# Designing a minibinder for a Wolbachia HigA2-like protein

The target is a HigA2-like helix-turn-helix domain-containing protein from an unclassified Wolbachia.

Target sequence: MEILNITNTNTKEILVQMINKAIDDNKWSSKETAHILQTALSDISRIRRSKAANFSLARLLTFLVRLDYRVTISINIKEAIKQVEYFELTATSALA

Starting binder: SHHPEDYAKGLLLAILAVWEKLENMVEAGEEVDDAVIREKIQPALNYARKNGLYSEEIEELIFYASKGFVQAVTKMVRKEKAEAAAQ

Here is the predicted structure of the unmutated complex.
Amino acid sequence: MEILNITNTNTKEILVQMINKAIDDNKWSSKETAHILQTALSDISRIRRSKAANFSLARLLTFLVRLDYRVTISINIKEAIKQVEYFELTATSALA
Amino acid sequence: SHHPEDYAKGLLLAILAVWEKLENMVEAGEEVDDAVIREKIQPALNYARKNGLYSEEIEELIFYASKGFVQAVTKMVRKEKAEAAAQ
């Protein structure tokens, strides 16, 4: 299980590593990967070269959901003052 | 047939599409206040309405989750700028 702290400077690197692990484990070609992630071949090239900074965090999370990772959003809200007291993202592989 | 898990994944994808737009606004230096968040989450709420997932509680959860995401990304962007300025 990967617990992601969104303010961690290497969060995007960890997400790209998770995407690359899925590609390696499934032996997908770049064309197959682009189809699965619904993105361009140039994006796959950037992912395979670990160019994590080229992607928004939300986009990398979208790729993980398309790979059937379980992405969980945990929040704690103080309704009286309309504030988010706690925000956490987790991503775990549902793939064997 | 319509399995709840299928609609939950679709709703999450719709939320993340909204979050990508919100993240881009924050990175561009645009102000993202509550009114902007309320406007930008409407496509995700429309997905929920079309698929029988909508309630006022779900709308508030989506709103506050999105606010939490914006707050977190804002901190990330400010930290990156502060580190760059210190060089």

All structures and effects on binding described here are computed predictions, not measurements.

## The binder's first and third helices

Step 1. What happens when the binder has phenylalanine in place of Leu16, tryptophan in place of Tyr64 and isoleucine in place of Phe69?

Result: Predicted affinity decreases sharply, so the starting design remains the incumbent, the best so far. Binder Phe16 adds target Val65 to its Leu61 contact, while Trp64 trades target Val84 for Ile75 and Gln83. The smaller Ile69 keeps target Ile6 and Phe87 but loses Leu57 and Ala58. An underfilled hydrophobic patch is a plausible cost, though the edits cannot be separated.

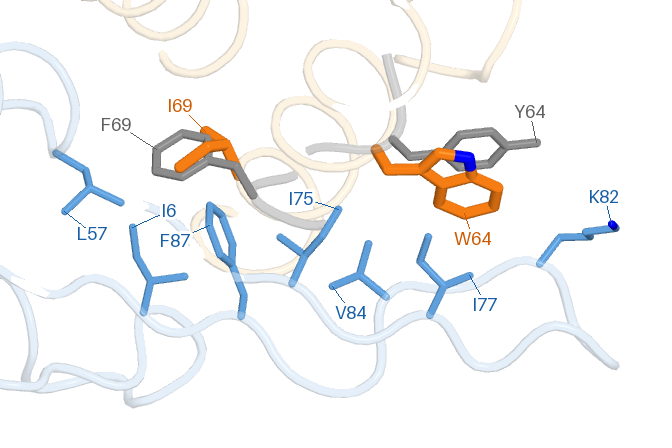
Tryptophan in place of Tyr64 and isoleucine in place of Phe69 near target Ile6, Leu57, Val84 and Phe87, with old side chains gray, new ones orange and target residues blue. These views use one predicted model apiece and draw its polar contacts as dashes; a bond that most other predictions lack is treated as absent in the text.

## The N-terminal strand and the binder's loops

Step 2. How does the binder fare with valine in place of Glu5, glutamate in place of Asp6 and phenylalanine in place of Tyr7?

Result: It ranks higher and becomes the incumbent, carrying all three edits forward. None of these positions had a stable target contact before. Now binder Val5 and His3 form backbone hydrogen bonds with target Ile73 and Ile75, respectively. Binder Glu6 makes a salt bridge with target Arg70, and Phe7 rests against target Ile73. Better pairing between binder and target strands may explain the group's gain.

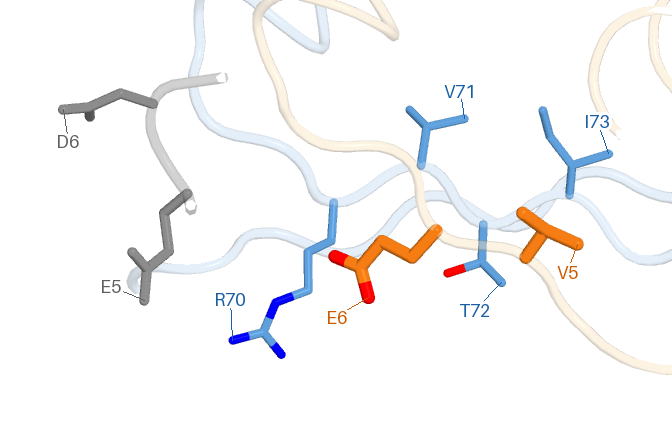
Valine in place of Glu5 and glutamate in place of Asp6 beside target Arg70 to Ile73, with the old binder laid onto the new pose.

Step 3. Does aspartate in place of Gly29, in a binder loop, matter?

Result: Predicted affinity is essentially unchanged, and the incumbent stays. Neither residue makes a lasting target contact, so the added charge presumably faces solvent.

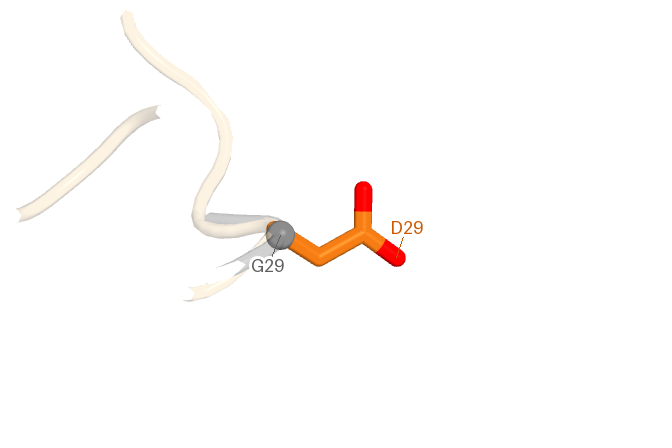
Aspartate in place of Gly29, with no target residue close enough to draw.

## The helical face

Step 4. What follows from serine in place of Lys9, lysine in place of Leu16 and tryptophan in place of Phe69?

Result: The variant scores far below the incumbent and is discarded. It has no reliable modelled pose, so only the old contacts can guide us. Serine cannot reproduce binder Lys9's salt bridge with target Asp68, lysine brings charge to where Leu16 met target Leu61, and tryptophan may fit poorly between target Ile6, Leu57 and Phe87. Any of these could contribute.

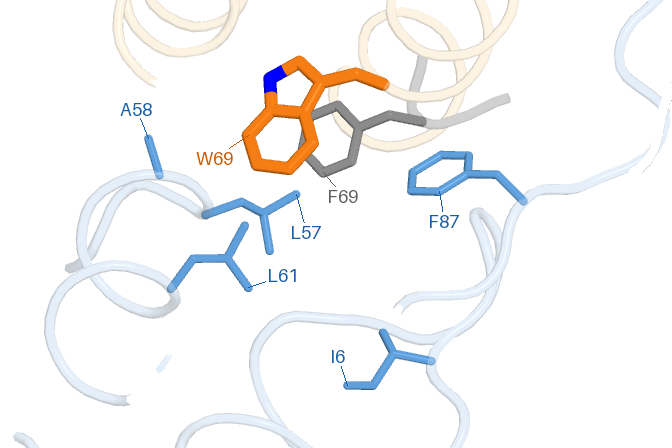
Tryptophan in place of Phe69, with target Ile6, Leu57, Ala58, Leu61 and Phe87.

## The strand pairing and the first helix

Step 5. What does histidine in place of Val5 do in the binder's strand?

Result: The two designs rank about level, so valine stays. Binder His5 keeps the backbone hydrogen bond with target Ile73, an interaction that needs no particular side-chain group.

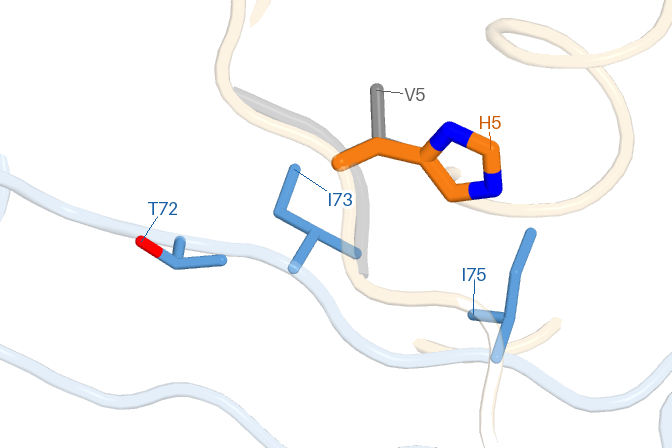
Histidine in place of Val5, beside target Thr72, Ile73 and Ile75.

Step 6. And histidine in place of Glu20, on the first helix?

Result: Predicted binding hardly changes, and the incumbent is kept. Binder Glu20 lay against target Arg59, whereas His20 hydrogen-bonds to target Ser56. One contact appears to compensate for the other.

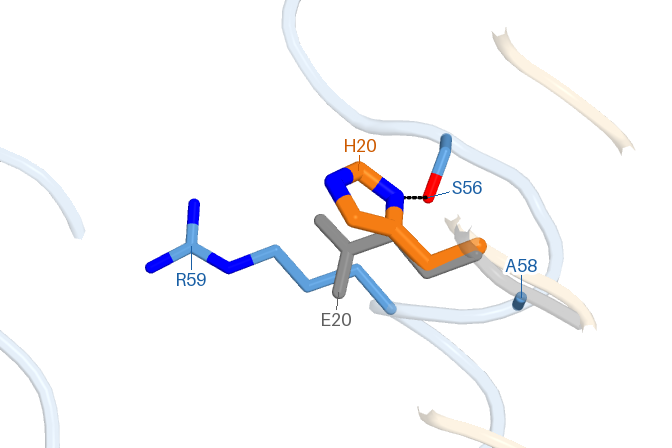
Histidine in place of Glu20, near target Ser56, Ala58 and Arg59.

## Along the target's strands

Step 7. What is the effect of valine in place of Ser1, arginine in place of Glu6 and arginine in place of Gln71?

Result: The combination is predicted to impair binding and is dropped. Binder Val1 and Arg71 preserve hydrogen bonds to the target backbone at Ile77 and Val84, respectively, though Lys67 loses its bond to target Lys82. Binder Arg6 puts a positive charge beside target Arg70, where there was a salt bridge. Repulsion is a likely contributor, but this edit is not tested alone.

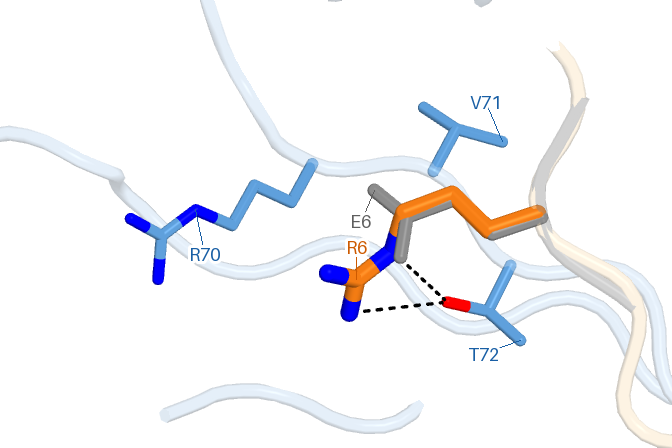
Arginine in place of Glu6, beside target Arg70, Val71 and Thr72.

## Where the helices meet the target

Step 8. How does the design respond to arginine in place of Leu16, histidine in place of Tyr64 and histidine in place of Gln71?

Result: It ranks much lower, and the incumbent stands. No dependable pose emerges. In the incumbent, binder Leu16 touches target Leu61, Tyr64 lies against target Ile77, Lys82 and Val84, and Gln71 bonds to that valine's backbone. A charge at 16 and a smaller, polar ring at 64 may both suit these largely nonpolar contacts poorly.

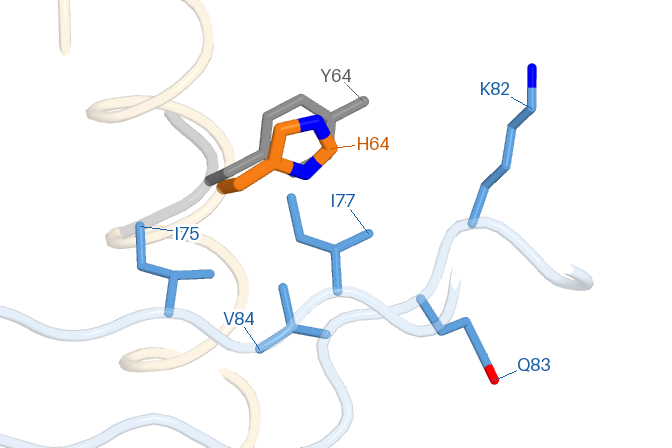
Histidine in place of Tyr64, with target Ile75, Ile77, Lys82, Gln83 and Val84.

Step 9. What about asparagine in place of Leu13 on its own?

Result: Predicted affinity decreases, so leucine stays. Binder Leu13 sits against target Val65, which Asn13 only grazes. The two side chains are similar in shape, but an amide is a poor partner for valine's methyl groups. This single edit suggests that hydrophobic packing matters here.

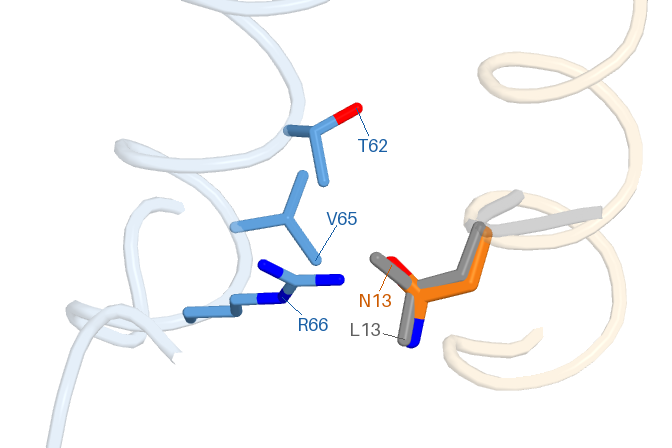
Asparagine in place of Leu13, near target Thr62, Val65 and Arg66.

Step 10. What comes of leucine in place of Lys9, valine in place of Glu23 and tryptophan in place of Ala72?

Result: These edits are predicted to impair binding severely, and none is kept. The pose is too uncertain to interpret. Nonpolar side chains cannot supply binder Lys9's salt bridge with target Asp68, or Glu23's hydrogen bonds to the backbone of target Leu57 and Ala58. Tryptophan may also crowd the space alanine occupied beside target Ile6 and Phe87.

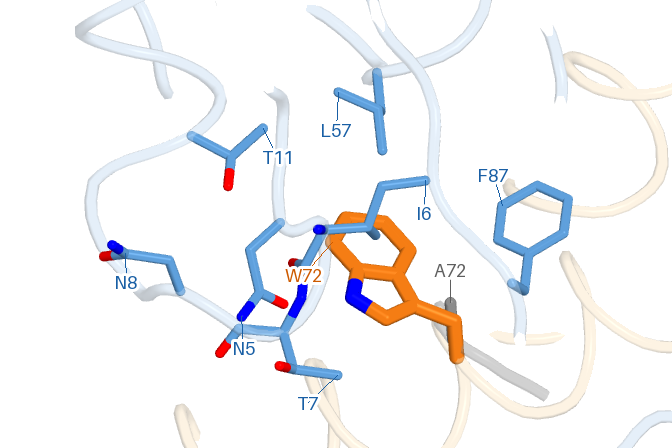
Tryptophan in place of Ala72 near target Ile6, Thr7, Leu57 and Phe87, with the variant laid onto the earlier design's pose.

Step 11. How do phenylalanine in place of Leu16, aspartate in place of Ala65 and isoleucine in place of Phe69 perform together?

Result: They score far below the incumbent, which is retained. Binder Phe16 again reaches target Val65, and Ile69 again loses target Leu57 and Ala58. Binder Asp65 presses a carboxylate against target Ile73 and Phe87, which is probably costly. The edits at 16 and 69 also appear in step 1, casting suspicion on that pair without singling out either.

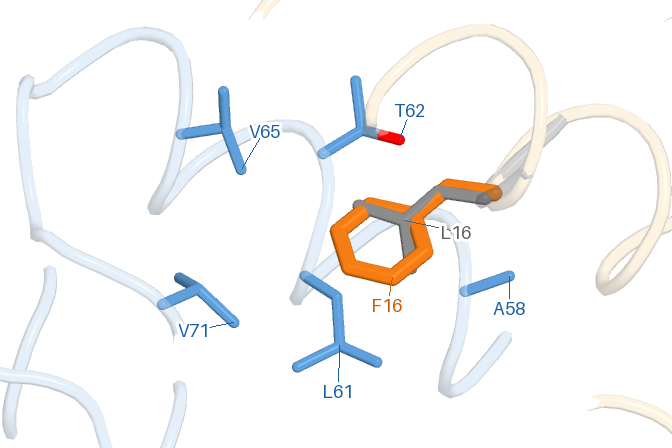
Phenylalanine in place of Leu16, near target Leu61, Thr62, Val65 and Val71.

## The middle of the binder's strand

Step 12. Does tyrosine in place of His3 make a difference?

Result: The ranking barely moves, and histidine stays. Both binder residues pair with target Ile75 through backbone hydrogen bonds, so the choice of ring seems to matter little.

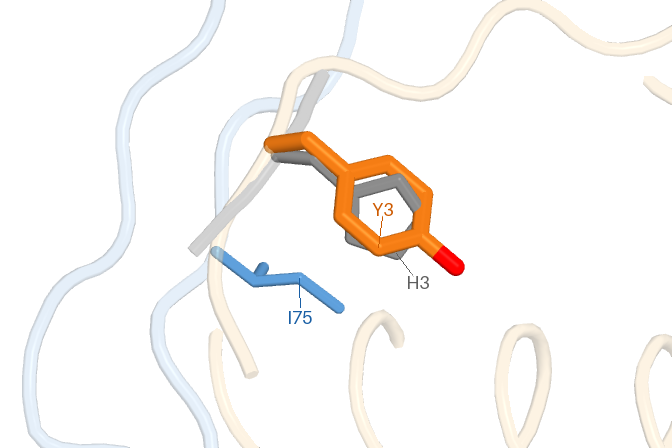
Tyrosine in place of His3, beside target Ile75.

Step 13. What happens next door, with valine in place of Pro4?

Result: This edit is predicted to improve binding and joins the incumbent. Like proline, binder Val4 only brushes target Thr72, Ile73 and Ser74, so its own contacts do not explain the gain. Proline lacks a backbone NH and fits strands poorly, so replacing it may ease the pairing. Elsewhere, binder His2 gains a hydrogen bond to target Asn76 and Leu12 reaches target Val71, while Ala72 loses target Phe87.

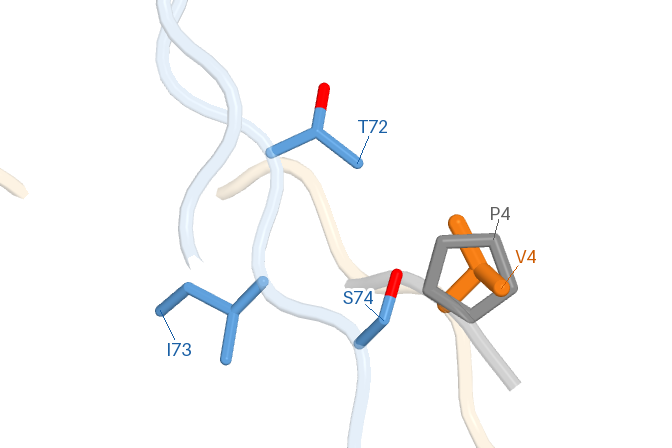
Valine in place of Pro4, beside target Thr72, Ile73 and Ser74.

## Polar groups on the helices

Step 14. How does the binder do with tyrosine in place of Glu23, alanine in place of Glu27 and phenylalanine in place of Tyr64?

Result: It ranks lower, leaving the incumbent unchanged. Binder Phe64 keeps tyrosine's packing partners, and Ala27 gives up only a faint contact with target Lys12. Binder Tyr23 gains a hydrogen bond to that lysine but loses those to the backbone of target Leu57 and Ala58. A carboxylate suits the exposed NH groups at the start of a helix, so its removal is a plausible, unproven cause.

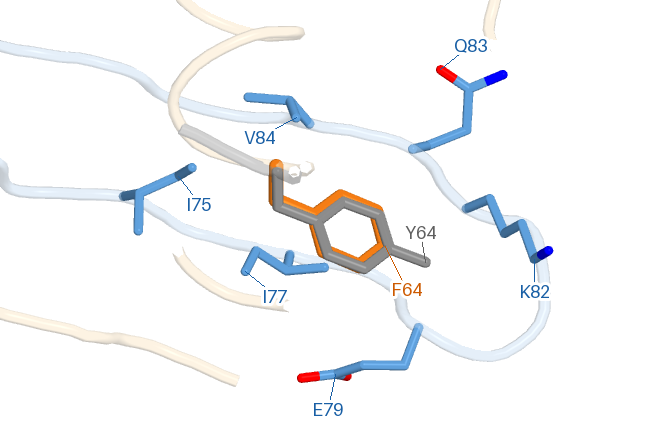
Phenylalanine in place of Tyr64, near target Ile75, Ile77, Lys82 and Val84.

## Around target Thr72

Step 15. What does glutamine in place of Glu6 do?

Result: Predicted affinity holds about steady, and glutamate stays. Binder Gln6 gives up the salt bridge but still lies against target Arg70 and adds a hydrogen bond to target Thr72. A negative charge therefore seems optional here.

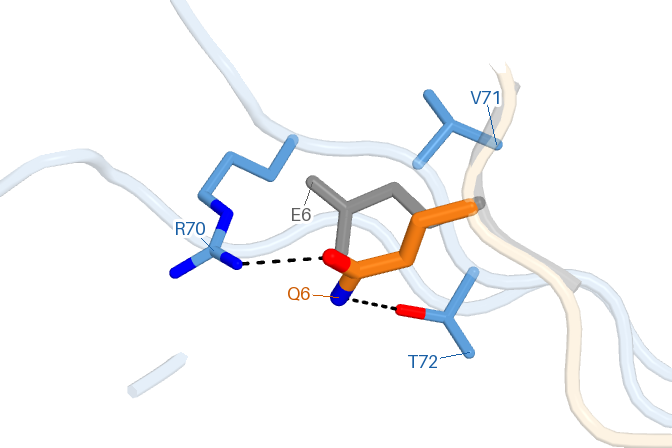
Glutamine in place of Glu6, beside target Arg70, Val71 and Thr72.

Step 16. How does leucine in place of Val4 compare?

Result: It scores about the same as the incumbent, so valine remains. Binder Leu4 makes fuller contact with target Thr72 and Ser74, to no evident benefit. This supports the idea that losing proline mattered more than side-chain packing.

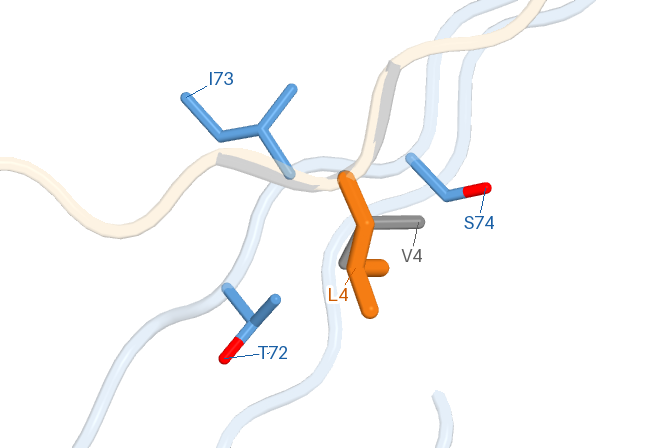
Leucine in place of Val4, beside target Thr72, Ile73 and Ser74.

## The third helix and its surroundings

Step 17. What is the outcome with methionine in place of Glu27, glycine in place of Lys67 and serine in place of Phe69?

Result: Predicted affinity decreases, and the edits are set aside. Binder Met27 has no stable target contact. Binder Gly67 loses lysine's hydrogen bond to the backbone of target Lys82 and its packing against Val84. Binder Ser69 loses target Ile6 and Leu57 and scarcely reaches Phe87. Either loss could matter, and glycine may also loosen the helix.

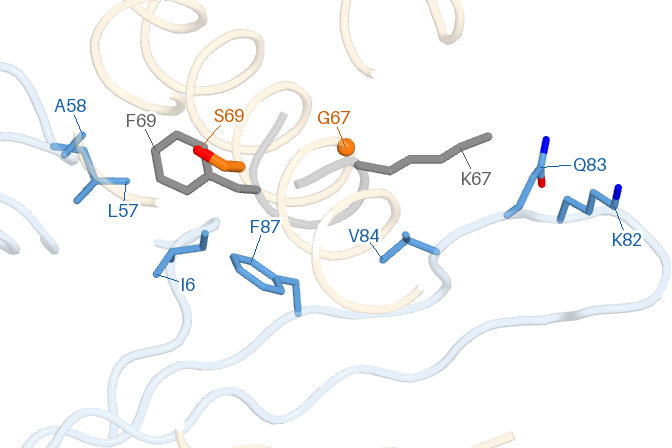
Serine in place of Phe69 and glycine in place of Lys67, near target Ile6, Leu57, Lys82, Val84 and Phe87.

## What this target wants from a binder

The best design comes from step 13. It carries valine at 4 and 5, glutamate at 6 and phenylalanine at 7, ranks above the start, and has a confidently predicted interface.

Final binder: SHHVVEFAKGLLLAILAVWEKLENMVEAGEEVDDAVIREKIQPALNYARKNGLYSEEIEELIFYASKGFVQAVTKMVRKEKAEAAAQ

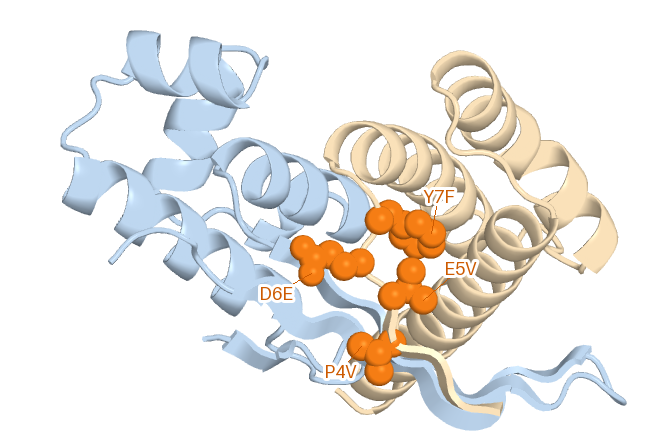
The final complex, with the target pale blue, the binder pale orange and side chains that differ from the start as orange spheres.

The predictions favor a binder strand whose positions 1, 3 and 5 pair with the backbone of target Ile77, Ile75 and Ile73. Side chains at 3 and 5 have some freedom, and valine or leucine is preferred to proline at 4. Glutamate or glutamine suits position 6, beside target Arg70.

On the helices, the predictions favor hydrophobic contacts: binder Leu13 against target Val65, Leu16 against target Leu61, Tyr64 against target Ile77 and Val84, and Phe69 among target Ile6, Leu57 and Phe87, with alanines at 65 and 72. They also favor keeping binder Lys9 for target Asp68, and Glu23 and Lys67 for the target's backbone. Among these positions, only 13 is tested alone, so the other preferences are tentative.

The models argue against asparagine at binder position 13 and, less directly, against positive charge at 6, charge at 16 or 65, bulk at 72, and replacing Phe69.